Side-chain requirements of a helical minibinder against an archaeal MarR family regulator

A protein surface on which phenylalanines and leucines lie among acidic side chains and exposed backbone sets a binder two tasks at once: it must cover the nonpolar groups, and it must leave the polar ones either paired or in water. The site studied here, on a MarR family transcriptional regulator from Archaea, posed this problem. All structures and binding outcomes below were computed rather than measured.

The target sequence was: MIQAVYILIAESGLCVVDRKYGKADMDPNLIAGFLTALIQFGRELAEGNRVHVIDFGAFDICLSLKDNVIVAATVDKVDDGNAAMAVLADVNNEFVDMYEDYLIDWDGNLEPFEKFVEKIDEITKHGKASELRTIVPILKGKVSPMLVRLGQMTQKVYDVAKMCDGKLTTRSIADQLGIEVKDVQRALNTLEDMKMLEWKEIGN

The starting design, an 80-residue minibinder, was: SEEEERREFYKEIKEALKNFLKEFEREREELKKILERMKSSSGDPDEIAYYRKLLKRVEKIIDYLKEMIEQIEELIKEEE

Predicted starting complex, target first:
């Protein structure tokens, strides 16, 4: 399940909304400060570095960044990480849609964000939206082998793209290509950054 | 028991935080060494500024990790 959700303003690292579904009682401002510092450090090391998932032993921390807003969540390791990321993106989209005008020249008043907890509950289904869900990647359009030849993607990214047919899980793709699941996930992240993926839920 | 499961969950978080702390403490020491060498050799001011910025970010991460470890230790004690 999603154990907690935190909404941060990227510039300041300020947590403006938090919602706990699990037993984690850590201070949300401490978590927000830590995550902001990690993101800033990663950006200083490499241009265009993107942080998506942080392995935290007992759980993962998943991040969705949109404009000046970061939606972070602590997620059980048994949840499909791609499903969790999709849920956080929906939360982020809704938050930005509701508050982008309010955040222009924002005076620091947190009160208007309090009602967003209801939207978090609705979108996350009280932290359960990513449980027992399996989503699979679908390639938007076609990939040309010329993308590899012209240095626009690696052979590994191209091979993964060819497997994104809306039927194969990340693990199935890894098994068929004879590579590690983490390498498939990196390739999928690259394809998503290139705006080349859709995600489809397959049955439960 | 539910108390024992929650305590074990917190202990796993603490171990992860300690591992991150060790990694960033190593990074801090490497950045300090880099800065010492550059200052001793009249290094490029723009590079010195870059590594100072990285060092400041690493020190901030270390401070957060130490506070988070203290908080998790208090939570573990509360579950006794």
């Amino acid at each position: 399940m999603i154990q907690a959700v935190y909404i941060l303003i990227a510039e300041s690292g300020l947590c403006v909304v938090d919602r706990k579904y699990g037993k984690a009682d850590m201070d949300p401002n401490l978590i927000a400060g830590f995550l902001t510092a990690l993101i800033q450090f990663g950006r200083e090391l490499a241009e265009g570095n993107r942080v998506h998932v942080i392995d935290f032993g007992a759980f993962d921390i998943c991040l969705s960044l949109k404009d000046n807003v970061i939606v972070a969540a602590t997620v059980d390791k048994v949840d499909d990480g791609n499903a969790a990321m999709a849920v956080l993106a929906d939360v982020n989209n809704e938050f930005v849609d509701m508050y982008e005008d309010y955040l222009i020249d924002w005076d620091g008043n947190l009160e208007p964000f309090e009602k967003f907890v209801e939207k978090i509950d609705e979108i996350t289904k009280h932290g359960k939206a990513s449980e027992l869900r399996t989503i699979v990647p679908i390639l938007k359009g076609k990939v040309s082998p010329m993308l590899v030849r012209l240095g626009q993607m690696t052979q590994k990214v191209y091979d993964v793209a060819k497997m994104c047919d809306g039927k194969l899980t990340t693990r199935s793709i890894a098994d068929q290509l004879g590579i590690e699941v983490k390498d498939v996930q990196r390739a999928l992240n690259t394809l998503e950054d290139m705006k080349m993926l859709e995600w489809k839920e397959i049955g439960n | 028991s539910e108390e024992e499961e929650r305590r074990e969950f917190y202990k796993e978080i603490k171990e992860a935080l300690k591992n991150f702390l060790k990694e960033f403490e190593r990074e801090r020491e490497e950045l300090k060494k880099i800065l010492e060498r550059m200052k001793s050799s009249s290094g490029d001011p723009d590079e010195i500024a870059y590594y100072r910025k990285l060092l400041k970010r690493v020190e901030k991460i270390i401070d957060y990790l130490k506070e988070m470890i203290e908080q998790i230790e208090e939570l573990i004690k509360e579950e006794e």

Binder helix 1 ran across target Ile54, Phe56, Ala58 and Phe59, while helix 2 followed the target's helical surface from Leu30 to Leu45 and reached the loop around Met26. Each mutant was made from, and compared with, the best design at that point, termed the parent.

The mutant Y50W/L54W was predicted to bind far more weakly than the starting design. Binder Tyr50 had hydrogen-bonded to the backbone of target Glu44, and binder Leu54 had rested against target Phe41, Glu44 and Leu45. Two indole rings may have been too bulky here, but the mutant could not be placed reliably on the target.

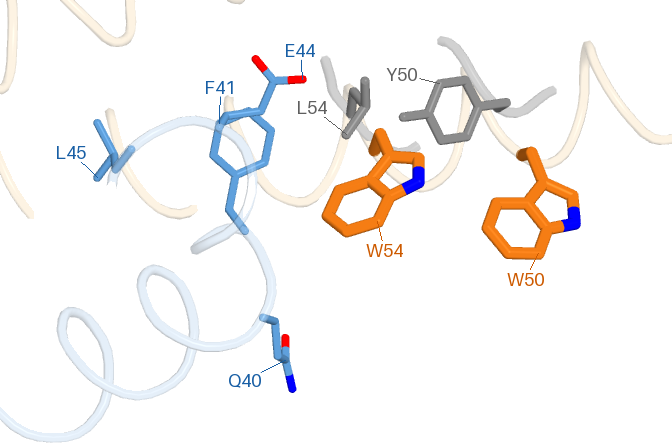
Y50W/L54W near target Phe41, Glu44 and Leu45, with old side chains in gray, new ones in orange and target residues in blue. Only one of the repeated predictions is pictured each time, with dashes for its possible hydrogen bonds; the discussion ignores those that don't recur across predictions.

With E2P/Q71I, the modelled interaction became much weaker. The mutations removed both the carboxylate that paired binder Glu2 with target Lys23 and the amide of binder Gln71, which had hydrogen-bonded to the backbone of target Asp27. No dependable complex emerged to show which loss mattered.

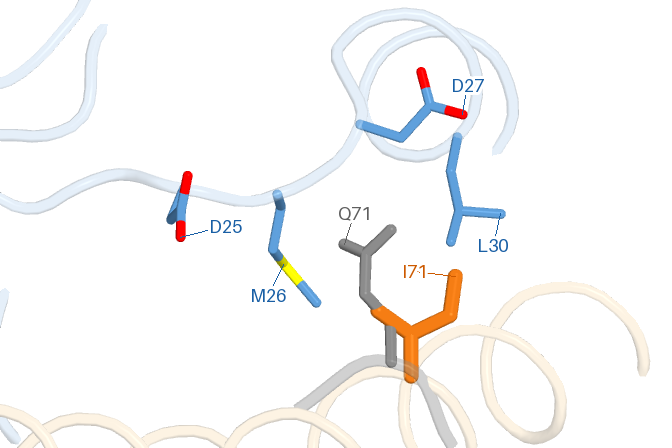
Q71I beside target Asp25, Met26, Asp27 and Leu30.

E2W/I61M also weakened predicted binding greatly. Besides giving up the salt bridge to target Lys23, it altered binder Ile61, which sat among target Phe34, Ala37, Leu38 and Phe41. A flexible methionine might fill that space less well than a branched isoleucine, although the mutant's binding mode was uncertain.

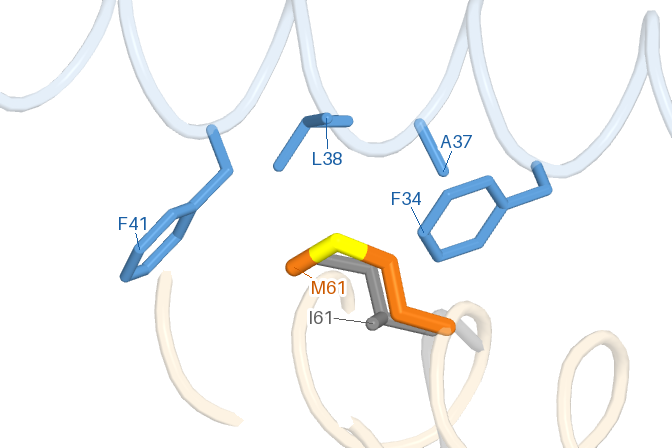
I61M among target Phe34, Ala37, Leu38 and Phe41.

For K53Y/Y64V, the prediction was again much weaker binding. Binder Lys53 had formed a salt bridge with target Glu44, and binder Tyr64 had lain across target Leu30, Gly33, Phe34 and Ala37. Tyrosine lacks lysine's charge, and valine probably could not cover the same shallow surface as a ring, but the new contacts remained unresolved.

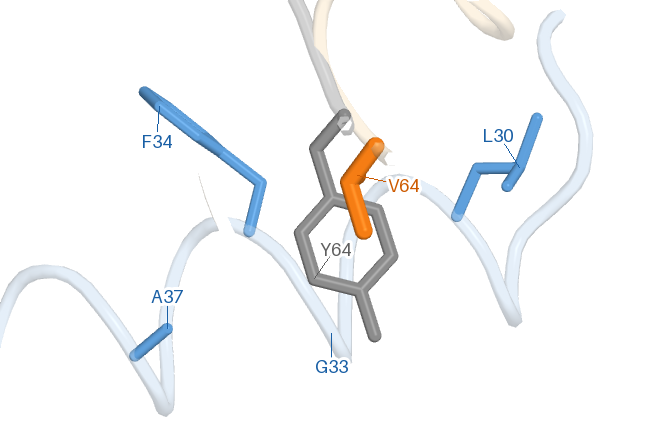
Y64V with target Leu30, Gly33, Phe34 and Ala37.

L65V/M68V made the modelled interaction far weaker. Both binder residues had touched target Phe34, with Met68 also reaching target Met26 and Leu30. Valine is shorter and less suited to a helix than either, so poorer packing was a plausible cause, though no trustworthy arrangement of the chains was obtained.

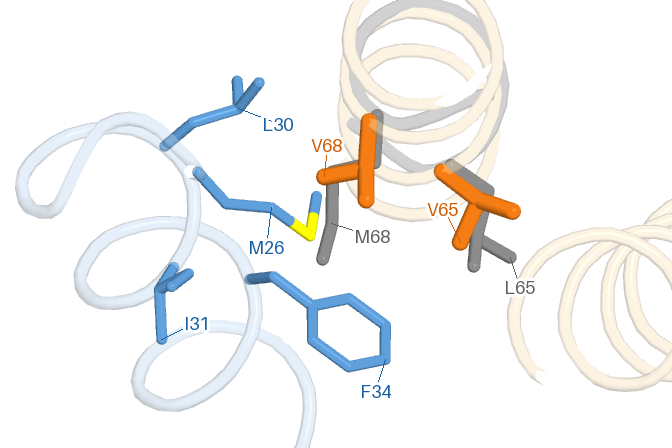
L65V/M68V superimposed on the parent's pose, near target Met26, Leu30, Ile31 and Phe34.

On helix 1, E12F/I13L led to a large fall in predicted affinity. Binder Glu12 and Ile13 had contacted target loop residues Ala58 and Phe59, respectively. The mutant's position was unclear, leaving the cause open, but a more hydrophobic face was evidently not sufficient.

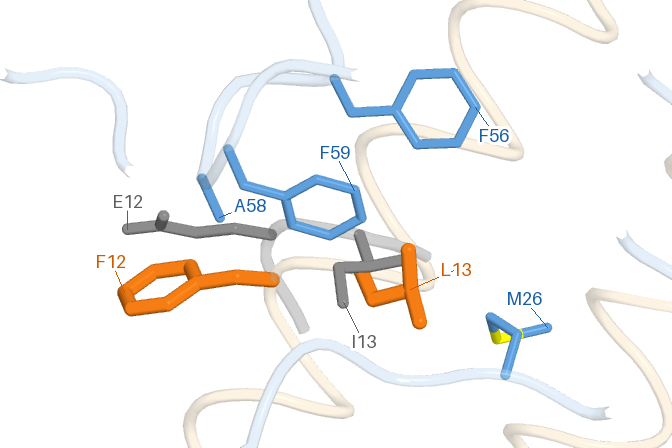
E12F/I13L near target Phe56, Ala58 and Phe59.

The mutant E12Q/L17R was expected to bind much more weakly, and the starting design remained the parent. Glutamine preserved the approximate shape of binder Glu12, whereas arginine put a charge where binder Leu17 had met target Phe56. The cost of burying that charge offered an explanation, although there was no reliable model to check it against.

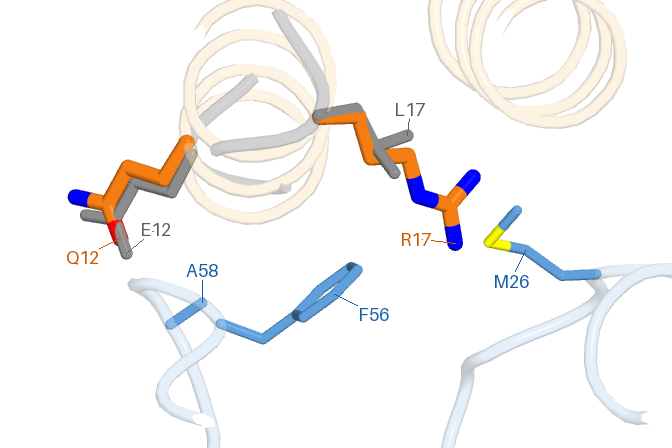
E12Q/L17R overlaid on the parent's pose, with target Met26, Phe56 and Ala58.

F20Y/Y50H was predicted to bind more tightly and became the parent. Binder Tyr20 kept phenylalanine's contacts with target Ile54 and Phe56, and now also touched target Asp55 and hydrogen-bonded to its backbone. Binder His50 lay against target Glu44, bonding to its side chain where tyrosine had bonded to its backbone. These polar contacts may have outweighed the loss of the packing and salt bridge between binder Arg57 and target Glu44, but neither mutation could be credited alone.

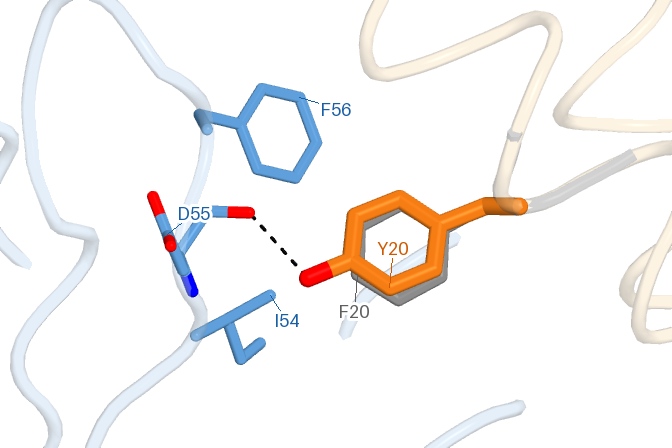
F20Y beside target Ile54, Asp55 and Phe56.

Adding I13T/L65F to this parent weakened the modelled interaction sharply. Binder Thr13 still met target Phe59, and binder Phe65 still met target Phe34. However, binder Ile61 lost its contact with Phe34, even as binder Arg57 and Tyr64 gained contacts elsewhere. The new ring may have disturbed neighbouring packing, or threonine's hydroxyl may have suited its aromatic surroundings poorly.

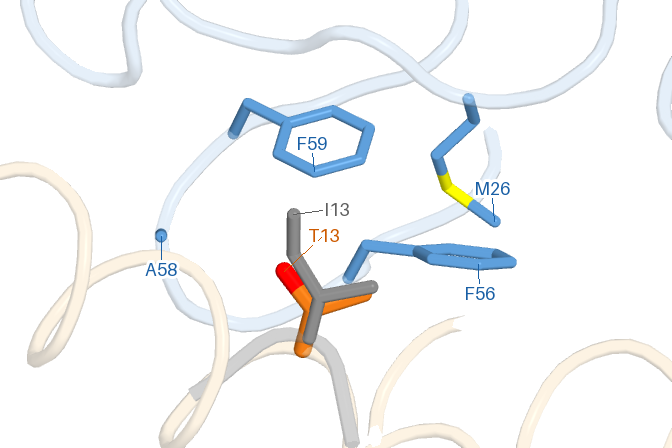
I13T with target Met26, Phe56, Ala58 and Phe59.

Y10D/Q71L left predicted binding about the same and was not retained. Binder Asp10 made no stable target contact, whereas Tyr10 had hydrogen-bonded to the backbone of target Lys23. Binder Leu71 stayed against target Asp27 and Leu30, but lost glutamine's backbone hydrogen bond and its contact with target Met26. Binder Arg6 now bonded to the Lys23 backbone, which perhaps compensated.

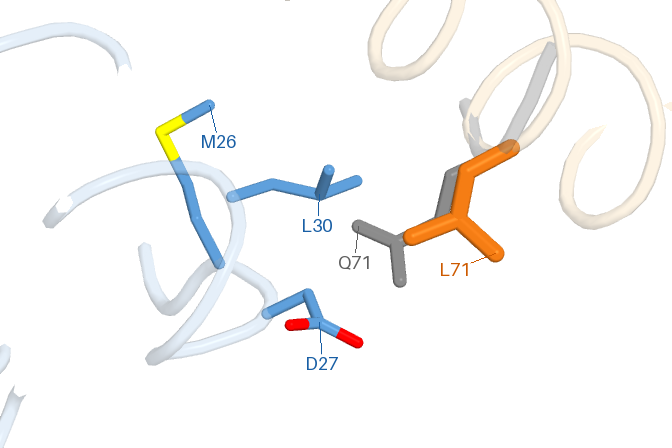
Q71L next to target Met26, Asp27 and Leu30.

The modelled interaction grew weaker with A16G/K53V. Without alanine's methyl group, binder Gly16 only grazed target Phe56, while binder Val53 still lay against target Glu44. Reduced packing, the loss of a positive charge near that glutamate and the lower helix propensity of both new residues could each have contributed.

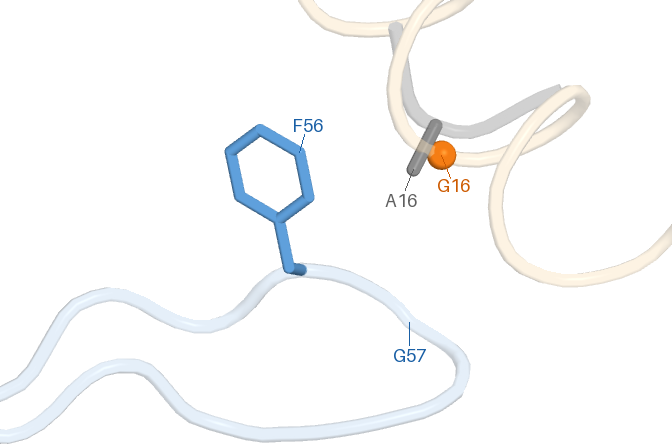
A16G opposite target Phe56 and Gly57.

Y20L/K53Q was likewise predicted to bind more weakly. Binder Leu20 reached only target Phe56, giving up target Ile54 and Asp55 along with the backbone hydrogen bond. Binder Gln53 scarcely met target Glu44, and binder His50 lost its hold on that residue, although binder Arg57 regained its salt bridge to it. Either region could therefore have accounted for the decline.

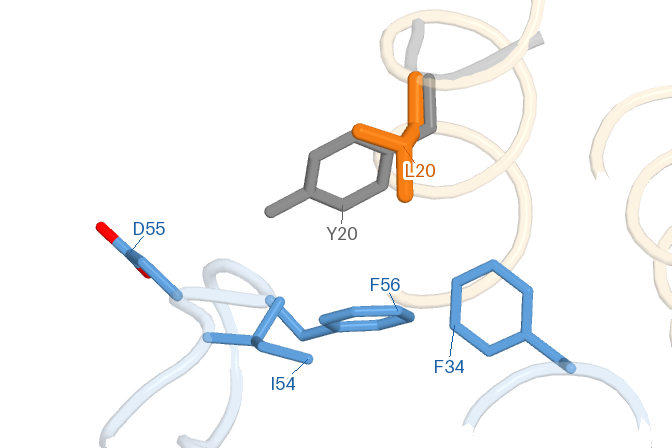
Y20L with target Phe34, Ile54, Asp55 and Phe56.

With R57L/M68L, the modelled interaction became stronger, and both mutations joined F20Y/Y50H in the parent. Binder Leu57 stayed against target Gln40 and Phe41 without arginine's hydrogen bond to Gln40. Binder Leu68 kept target Leu30 and Phe34 but not Met26, and binder Tyr64 lost target Ala37. The contacts thus did not explain the gain. Leucine may have covered these surfaces at a lower cost in side-chain flexibility and, at position 57, in shedding water.

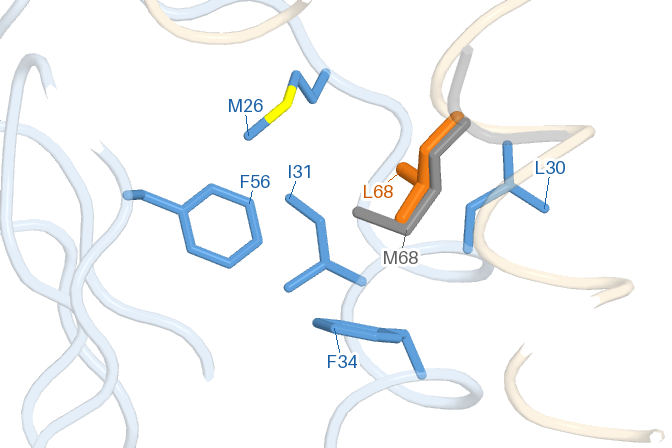
M68L among target Met26, Leu30, Ile31 and Phe34.

Y10W/K14L made no appreciable difference to predicted affinity, so the parent was kept. Binder Trp10 exchanged the hydrogen bond to target Lys23 for packing against target Ala24, Asp25 and Met26, while binder position 14 had no lasting target contact before or after. Binder Ile13, Tyr64 and Leu68 gained nonpolar contacts, but binder Gln71 lost its contact with Met26 and its bond to target Asp27. The changes may have cancelled out.

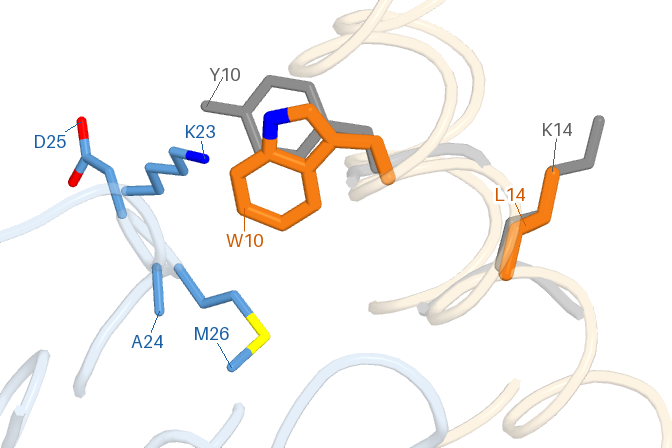
Y10W/K14L near target Lys23, Ala24, Asp25 and Met26.

The mutant E27I/Q71W was predicted to bind about as tightly as the parent and was not carried forward. Binder position 27 only brushed target Phe41 with either side chain. Binder Trp71 spread over target Asp25, Met26, Asp27 and Leu30, but the hydrogen bonds from binder positions 71 and 10 to the target backbone disappeared, possibly offsetting the broader coverage.

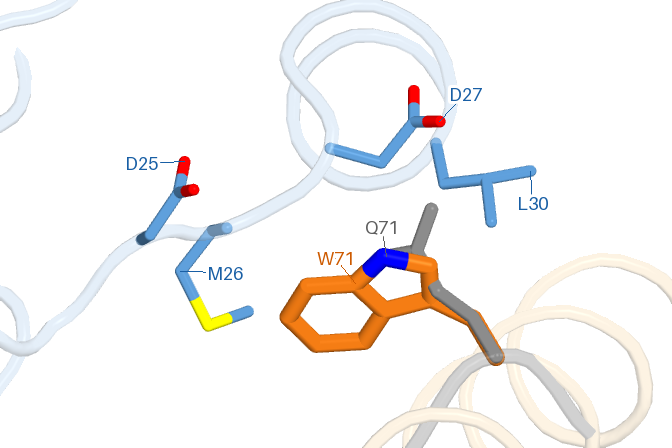
Q71W alongside target Asp25, Met26, Asp27 and Leu30.

A16I/K60Y gave a far weaker modelled interaction. Binder Ile16 still contacted target Phe56, and binder Tyr60, like the lysine before it, hardly reached target Ala37. Binder Phe9 and Tyr20 lost their packing against target Ala58 and Asp55, respectively, while binder Tyr10 gained a hydrogen bond to the backbone of target Asp25. This pattern suggested that the larger residue at position 16 had displaced helix 1, although that mutation was not tested alone.

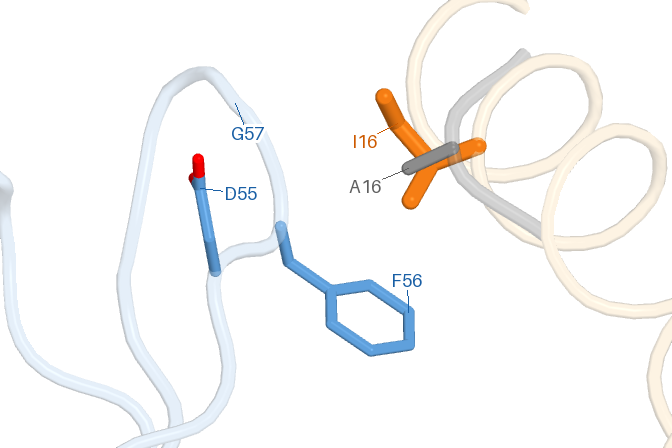
A16I beside target Asp55, Phe56 and Gly57.

The best design overall carried F20Y/Y50H/R57L/M68L. It had a confidently modelled interface and was predicted to bind far more tightly than the starting design.

Its sequence was: SEEEERREFYKEIKEALKNYLKEFEREREELKKILERMKSSSGDPDEIAHYRKLLKLVEKIIDYLKELIEQIEELIKEEE

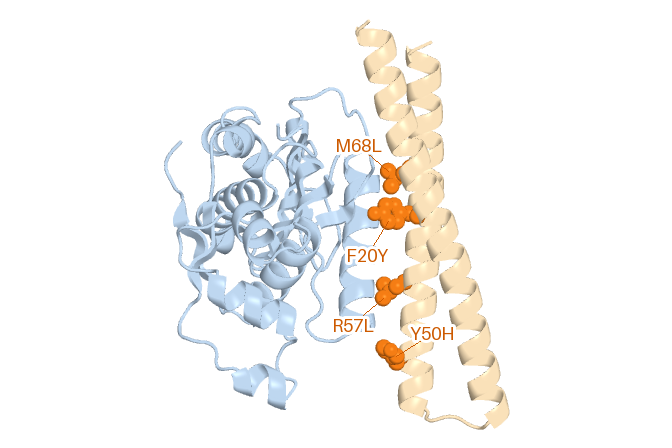
The final complex, with the target in pale blue, the binder in pale orange and the side chains that differ from the start as orange spheres.

Taken together, the predictions favored a closely fitted nonpolar face with polar partners at its edges. On helix 1, binder Phe9, Ile13, Ala16 and Leu17 covered target Phe56, Ala58 and Phe59. Binder Phe24, Leu54, Leu57, Val58, Ile61, Tyr64, Leu65 and Leu68 covered the helical surface around target Leu30, Phe34 and Phe41. The preferred changes came in pairs: tyrosine at binder position 20 with histidine at 50, supplying hydrogen bonds to the backbone of target Asp55 and the side chain of target Glu44, and leucines at 57 and 68 in place of longer, more flexible residues.

The predictions disfavored mutants that resized, reshaped or added polarity to binder positions 13, 16, 17, 54, 61, 64 or 65, as well as those that removed binder Lys53 from beside target Glu44, although each such mutation was accompanied by another. Binder positions 10 and 71 accepted several side chains without predicted benefit, even when tryptophan covered more of the target. The models thus favored keeping a small alanine at binder position 16, preserving the fit around the target's phenylalanines, and adding hydrogen bonds where that packing stayed intact.